A phenylalanine on a helix, flanked by alanines and a leucine, gives this site a greasy centre, with acidic side chains along the same helix and a β-strand nearby. The site belongs to a predicted nuclease of the RNase H fold, HicB family, from Opitutus sp. GAS368, and the binder is a nanobody. Every structure here, and every gain, loss or tie in binding, is a computed estimate rather than a measurement.

Target, possibly a single domain of the protein: MRQVVIYPGEDDQWVAVCTSLPGCISQGRTKDEAVTNTREAVVAFIEALVEDKLPVPPEKSETHVVVV

Starting nanobody: QVQLQESGGGTVQPGGSLKLSCSAAPERISSFNLVGWFRQAPGQEREFVAGIIRVASRTYYADSVKGRFTISRDNAMNAVYLQMNSVKAEDTAVYYCAATLYFYREFKPEYFSYWGQGTQVTVSS

Backbone model:
């Protein structure tokens, strides 16, 4: 299973990033919509990689939140 | 402040060919997860024509243009192209380039944050 980070974006949108898939970034007007859109995006993103015979990054990456 | 710029529009005879291009500044066109071409004829809604995604360079086409139009990306030239072949009268429209930083499965106009000013394509004898 892949981890997704959700945070508020611009224009009253929520941004969702799948950290193990570079470039798999989605948004929605609510947190639930952003999650739903990201779930769909992850599937389509992986399908695109597979169809073009590109490597699919593994699910094993960890996500850490730190204060800097 | 991303700005998209279309070029290549004009008048073409039925059955002819035309190539449109779209570039972006200050971001490069390759920075966007989805880039698409849309068109709008007078009195009609803006409709999807063709699209390309960054991750795999996969291309998508509306049924009405499949087999006649080709979308492509040239990162060295900072451009996305729409090659229009075998054009028909119904292809007459203003063509818009659109782009988004976000990844979506579909090329719906409401998903696109950045739009060009449009370039007119007229198919006439």

Residues are numbered sequentially along each chain, not by an antibody scheme. The nanobody's CDR2 loop, through Val55, Ala56 and Arg58, meets the helix carrying the target's Phe45. In CDR3, Tyr102 and Phe103 lie along the target's strand from Ile25 to Gln27, followed by Tyr104 and Arg105. Asn33 in CDR1 hydrogen-bonds to the backbone of the target's Gly23. Each candidate is made from the working design, the best so far, and compared with it.

The first candidate carries Val55Leu, and predicted binding goes up. Like valine, the longer leucine rests against the target's Phe45 and Leu49, a natural setting for a hydrocarbon side chain. The changes in contact lie elsewhere. The binder's Arg105 gains the target's Ala48 and a salt bridge to Glu51, while its Ala56 and Arg58 leave Ala48 and its Phe103 leaves Ala41. The benefit may come from this resettling as much as from leucine itself. Leu55 enters the working design.

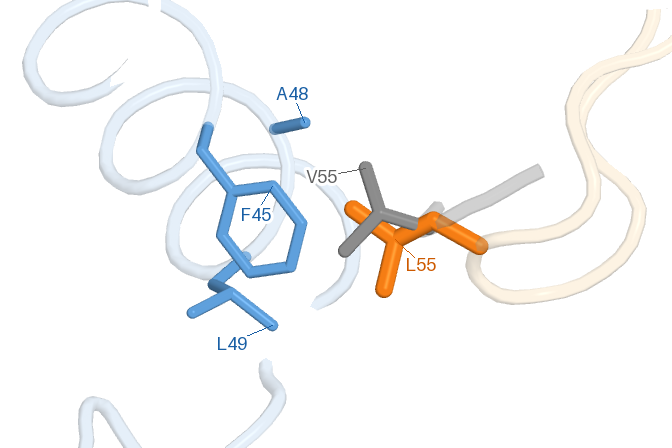
Val55Leu beside the target's Phe45, Ala48 and Leu49, with the old side chain gray, the new one orange and target residues blue. These views use one predicted model apiece and draw its polar contacts as dashes; the text counts only contacts that most of the models share.

Together, Leu55Val, Tyr102Phe and Phe103Ile probably improve binding, according to the model. The restored Val55 keeps the same partners, and Phe102 covers the target's Val15, Ile25, Ser26 and Gln27 as tyrosine does. Ile103 retains the backbone-to-backbone hydrogen bond with Ile25, adds a backbone bond to Ser26, and trades Ala44 for Ala41 while staying on Phe45. The binder's Ser57 now hydrogen-bonds to the target's Asp52, which loses a salt bridge with Arg58. No single mutation can be credited, and all three are carried forward.

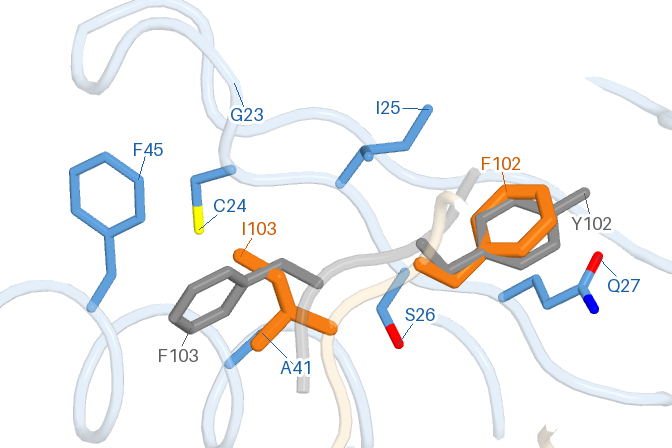
Phe103Ile and Tyr102Phe with the target's Gly23 to Gln27, Ala41 and Phe45.

Tyr104Trp on the binder sends predicted binding down. In the working design, this tyrosine hydrogen-bonds to the target's Gln27 and leans on Asn37, whereas tryptophan keeps only Asn37. Its neighbours also loosen, Phe102 from the target's Val15, Ile103 from Ser26 and Arg105 from Val43, which suggests that the larger ring unsettles CDR3. Tyrosine stays.

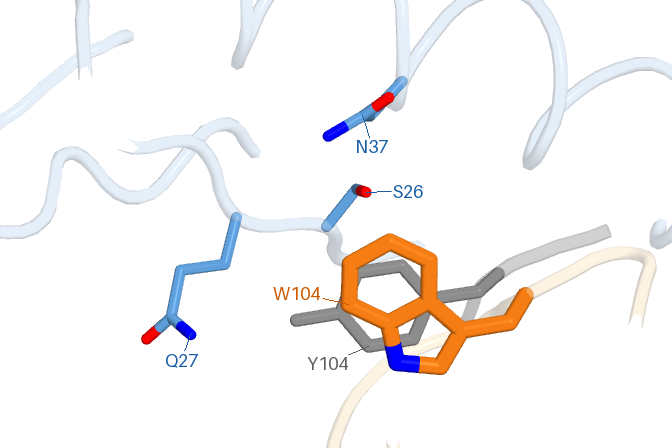
Tyr104Trp near the target's Ser26, Gln27 and Asn37.

With Leu101Met, Phe102Leu and Arg105Asn, the binder is expected to bind far less tightly. The candidate cannot be placed reliably on the target, so only the old contacts offer clues. Leu101 merely grazes the target's Ile25, but Phe102 covers the strand, and Arg105 lies along Glu40 and Val43 and forms a salt bridge with Glu47. Asparagine has neither arginine's reach nor its charge. This candidate cannot apportion the loss, and none of its mutations is kept.

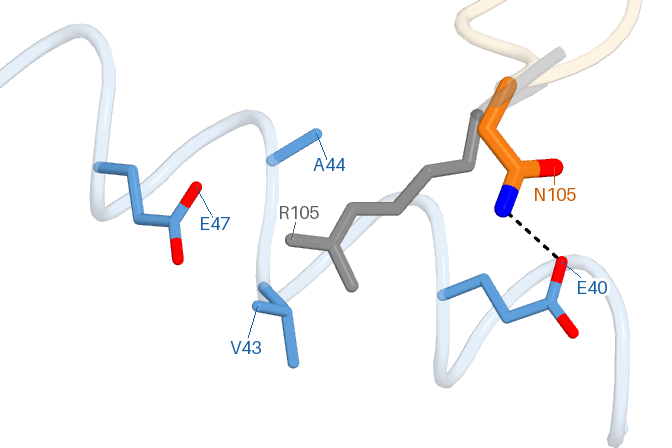
Arg105Asn with the target's Glu40, Val43, Ala44 and Glu47.

Predicted affinity for the Tyr104Phe candidate goes up. Removing the hydroxyl gives up the hydrogen bond to the target's Gln27, while the ring stays against Asn37. The contacts alone do not explain the gain. One possibility is that the bond does not repay the cost of stripping water from the hydroxyl. Its loss is evidently tolerable, which points to bulk as tryptophan's problem. Phe104 joins the working design.

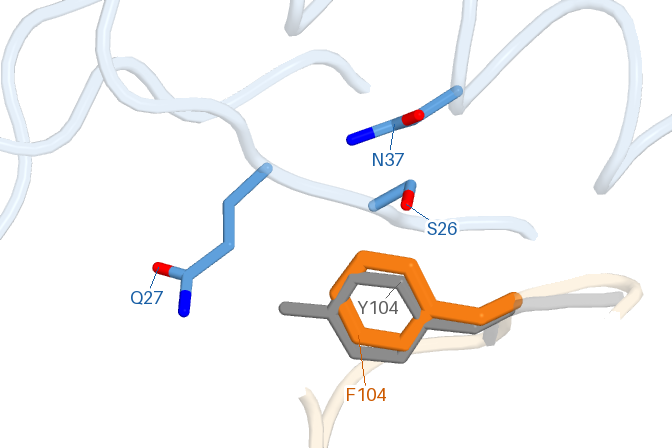
Tyr104Phe near the target's Ser26, Gln27 and Asn37.

For Arg58Thr, computed binding falls steeply. This CDR2 arginine forms salt bridges with the target's Glu47 and Glu51, about a helical turn apart, and rests against Ala48. Short, neutral threonine could hardly do the same, and no dependable arrangement of the complex emerges. Arginine is retained.

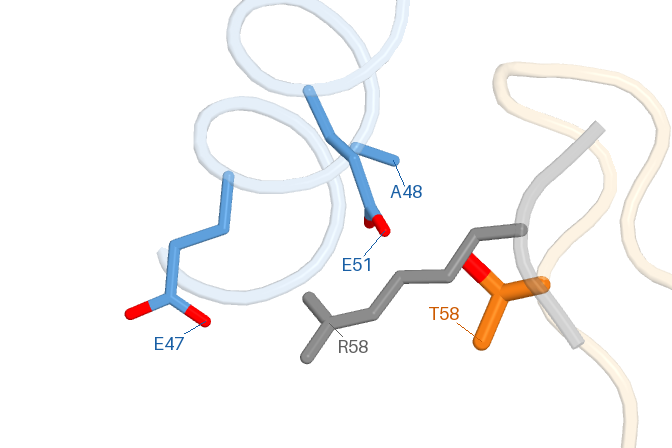
Arg58Thr with the target's Glu47, Ala48 and Glu51.

Phe104Gly probably impairs binding severely, by the model's estimate. Glycine removes the ring that lies on the target's Asn37, and the binder's position becomes uncertain. That is a large penalty for a modest contact, so the ring may also support the shape of CDR3, which glycine would make more flexible. The working design keeps Phe104.

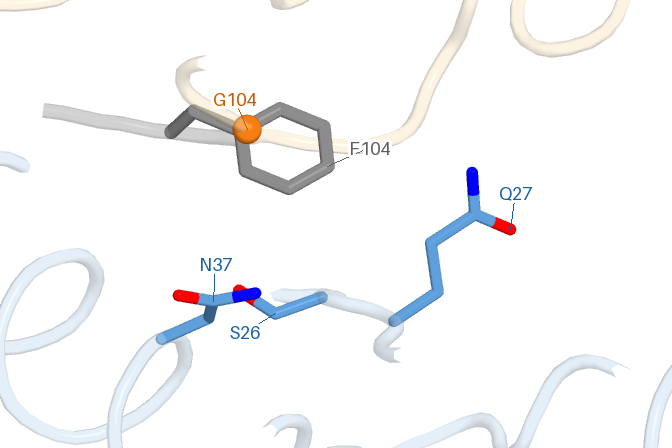
Phe104Gly beside the target's Ser26, Gln27 and Asn37.

Asn33Asp, Ser57Gly and Ile103Asp on the binder leave predicted binding far below that of the working design. No trustworthy complex results, and each mutation has a plausible cost. Aspartate at 33 cannot donate a side-chain hydrogen bond to the target's Gly23, glycine removes the hydroxyl near Asp52, and aspartate at 103 would put a charge against Ala41 and Phe45. Their effects cannot be separated, and all are discarded.

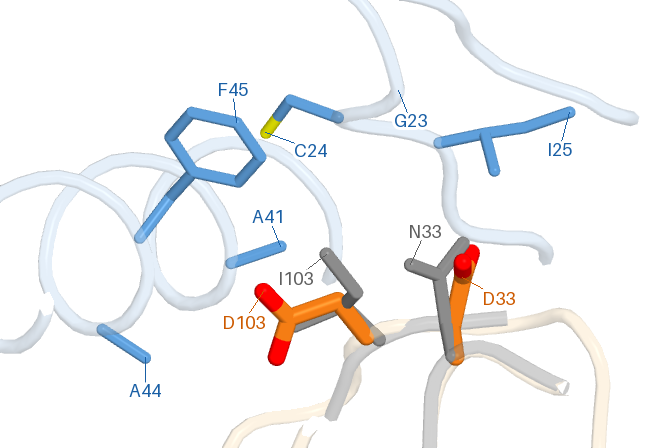
Ile103Asp and Asn33Asp, laid onto the earlier design's pose, with the target's Gly23 to Ile25, Ala41, Ala44 and Phe45.

With Ile103Phe, the binder is expected to bind about as tightly as before. Phenylalanine preserves the backbone hydrogen bonds to the target's Ile25 and Ser26, still meets Ala41 and Phe45, and adds Ala44. The binder's Arg105 shifts from Val43 to Ala44. Position 103 appears to accept either hydrophobic shape, perhaps because its hydrogen bonds come from the main chain. This also suggests that Phe103Ile contributes little to the earlier three-mutation gain. Isoleucine remains.

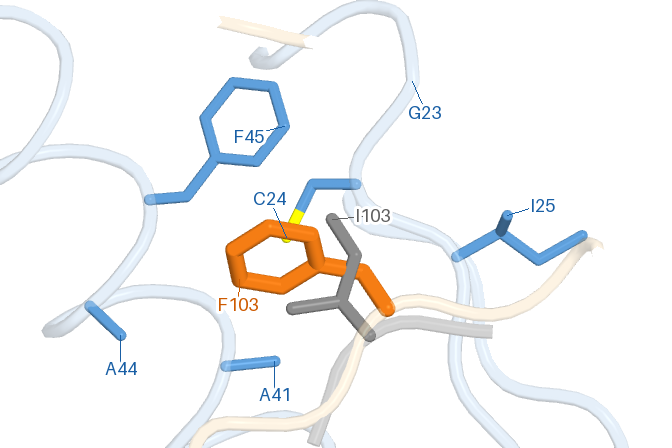
Ile103Phe with the target's Gly23 to Ile25, Ala41, Ala44 and Phe45.

Predicted affinity for the Phe102Leu candidate drops sharply. The phenyl ring spreads across the target's Val15, Ile25, Ser26 and Gln27, and with leucine the model finds no convincing placement. Leucine is also hydrophobic, so the likely deficit is the broad, flat face. This mutation alone could account for the loss seen when it accompanies Leu101Met and Arg105Asn, leaving their effects unknown. It is not adopted.

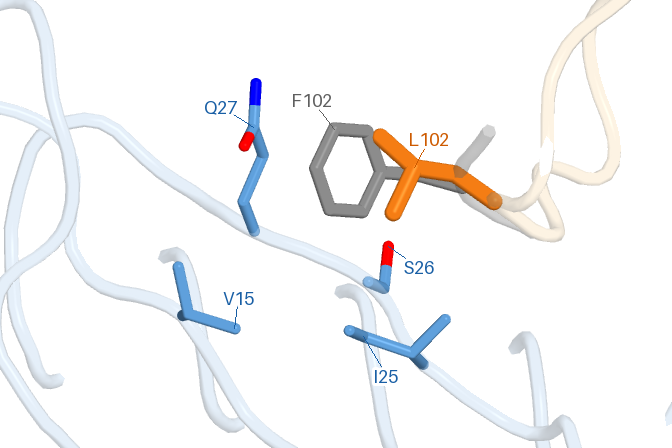
Phe102Leu over the target's Val15, Ile25, Ser26 and Gln27.

In the case of Phe102Met, predicted binding goes down. Methionine still lies along the target's Ile25, Ser26 and Gln27 but misses Val15, and the binder's Ser57 loses its hydrogen bonds to Asp52. The penalty is milder than leucine's, possibly because an unbranched, flexible chain can imitate part of the ring's surface. Phenylalanine stays.

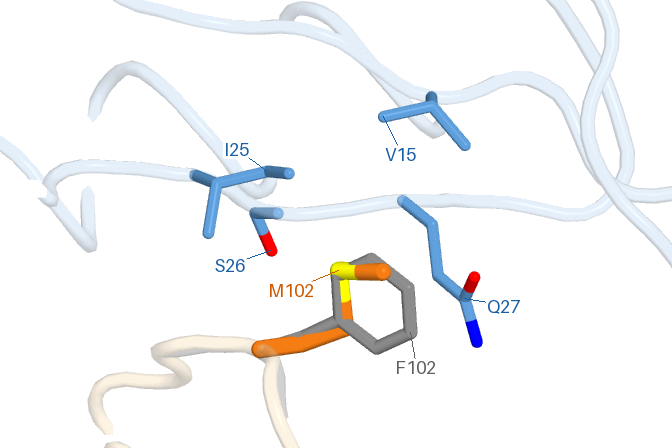
Phe102Met against the target's Val15, Ile25, Ser26 and Gln27.

In combination, Ala56Ile, Leu101Ile and Phe104His probably weaken binding greatly, the calculation indicates. Ala56 sits against the target's Ala48 and Asp52, while isoleucine meets Ala48 and Phe45. Around it, the binder's Val55 leaves Leu49 and Ser57 lets go of Asp52, as Arg58 takes up Asp52 and the backbone of Ala48. Position 101 still only brushes the target's Ile25, and His104 moves from Asn37 to Gln27. With both loops altered, the cause is ambiguous, and the working design is unchanged.

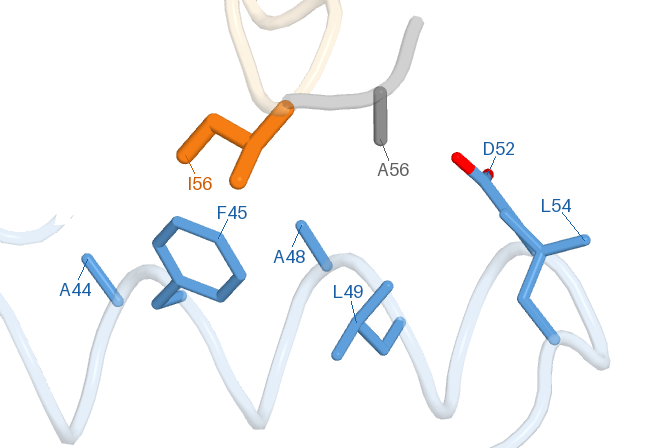
Ala56Ile among the target's Ala44, Phe45, Ala48, Leu49, Asp52 and Leu54.

Phe102Trp on the binder puts computed binding far below the working design's. Tryptophan offers a flat aromatic face to the target's Val15 and neighbouring strand, yet no reliable complex is found. Taken with leucine and methionine, this suggests that both shape and size matter, and that a single six-membered ring fits best. Phe102 is kept.

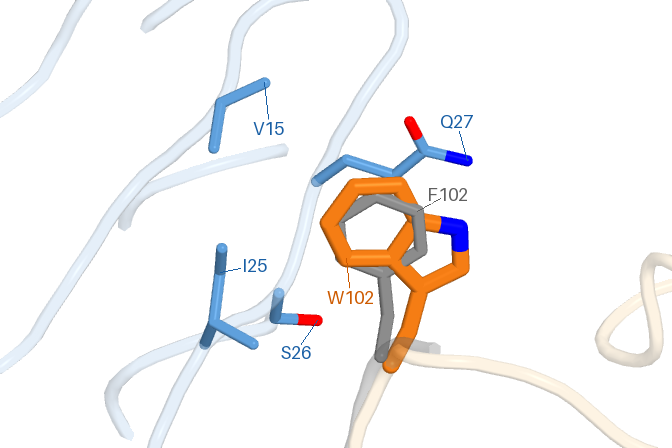
Phe102Trp over the target's Val15, Ile25, Ser26 and Gln27.

With Arg58Phe, the binder is expected to bind much less tightly. A phenyl ring might cover the target's Ala48, but it offers no charge to Glu47 and Glu51, and the binder has no well-defined position. Restoring bulk does not seem to supply what threonine lacks, so Arg58 remains.

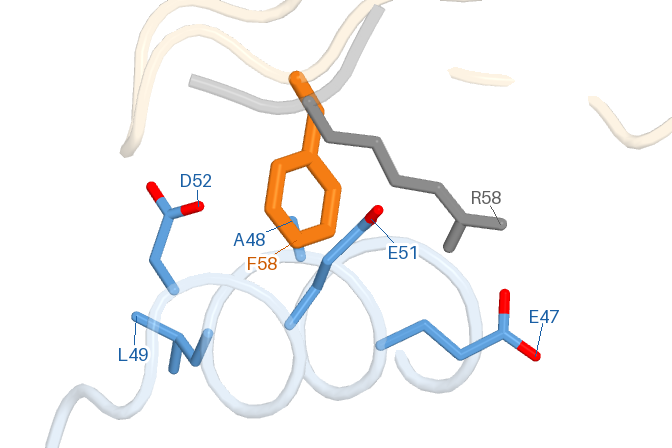
Arg58Phe, laid onto the earlier design's pose, with the target's Glu47, Ala48, Leu49, Glu51 and Asp52.

Predicted affinity for the Arg58Trp candidate goes down steeply. Tryptophan is large and can donate a hydrogen bond, but it cannot form salt bridges with the target's glutamates, and the placement is again unreliable. All three neutral replacements fare badly, pointing to arginine's charge, probably together with its reach. The mutation is dropped.

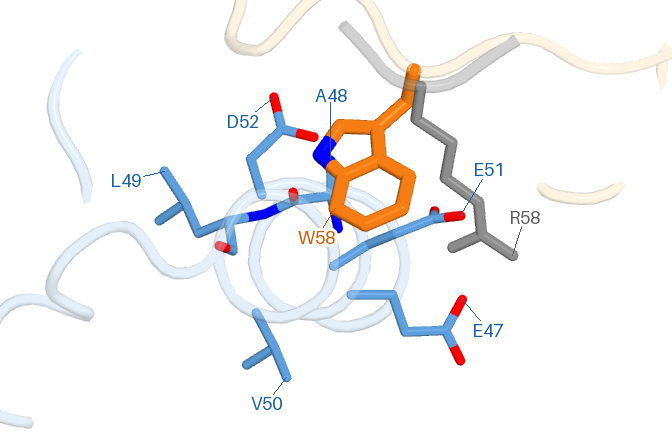
Arg58Trp, laid onto the earlier design's pose, along the target's Glu47 to Asp52.

For Ala56Asn, modelled binding falls a long way. Alanine's methyl group nestles against the target's Ala48 and Asp52. Asparagine could in principle hydrogen-bond to the aspartate, but no credible complex appears, perhaps because a larger, polar group cannot be accommodated so close to the helix. Alanine stays.

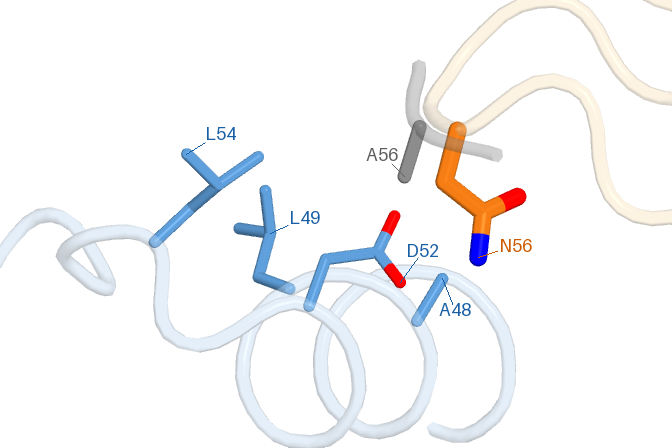
Ala56Asn near the target's Ala48, Leu49, Asp52 and Leu54.

Val55Gly, Phe104Tyr and Arg105Tyr together probably impair binding badly, as computed. Glycine removes the side chain covering the target's Phe45 and Leu49, Tyr104 restores a hydroxyl already disfavored, and Tyr105 cannot form the salt bridge with Glu47. The binder cannot be positioned with confidence. Earlier designs dock with Tyr104, so suspicion falls mainly on the other two mutations, without distinguishing them. None is carried forward.

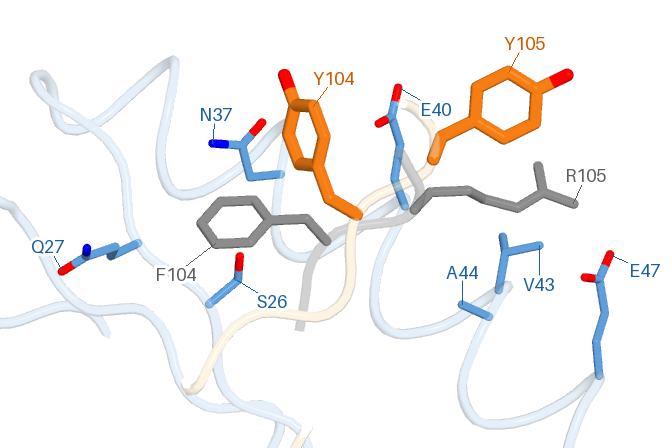
Arg105Tyr and Phe104Tyr, laid onto the earlier design's pose, with the target's Ser26, Gln27, Asn37, Glu40, Val43, Ala44 and Glu47.

Ala56Leu on the binder brings predicted binding far down. Leucine reaches the target's Ala44 and Phe45 as well as Ala48, but leaves Asp52. The rearrangement seen with Ile56 returns: the binder's Val55 loses Leu49, Ser57 loses Asp52, and Arg58 turns to Asp52 and the backbone of Ala48. Since this mutation acts alone, bulk at 56 appears sufficient to displace CDR2, even as it adds hydrophobic contact. Ala56 is retained.

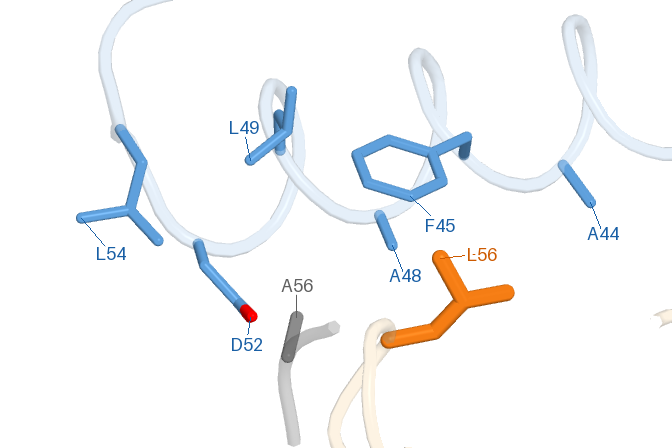
Ala56Leu among the target's Ala44, Phe45, Ala48, Leu49, Asp52 and Leu54.

The best design overall is the Tyr104Phe candidate, which differs from the start by Tyr102Phe, Phe103Ile and Tyr104Phe. It is predicted to bind far better than the starting nanobody, with moderate confidence in the modelled interface.

Final sequence: QVQLQESGGGTVQPGGSLKLSCSAAPERISSFNLVGWFRQAPGQEREFVAGIIRVASRTYYADSVKGRFTISRDNAMNAVYLQMNSVKAEDTAVYYCAATLFIFREFKPEYFSYWGQGTQVTVSS

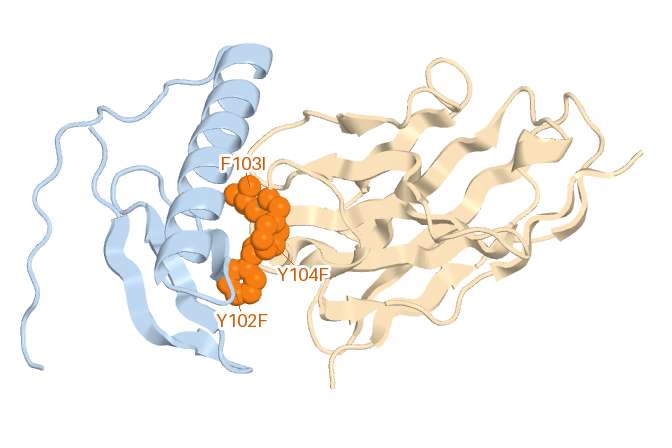
The final complex, with the target pale blue, the binder pale orange and side chains that differ from the start as orange spheres.

Against this target, the predictions favor a binder that grips both strand and helix. In CDR3, they favor a phenyl ring at 102 over the target's Val15 and Ile25 to Gln27, and another at 104 against Asn37. Between them, isoleucine or phenylalanine at 103 covers Ala41 and Phe45 while its backbone bonds to the strand. In CDR2, they favor valine or leucine at 55 on the target's Phe45 and Leu49, a small alanine at 56, and arginine at 58 for Glu47 and Glu51. The binder's Asn33, Ser57 and Arg105 add polar contacts, though none is tested alone. The predictions argue against tryptophan at 102 or 104, aliphatic chains at 102, glycine at 104, larger residues at 56 and neutral ones at 58. An added contact seems to be worth little here if it pushes its neighbours out of place.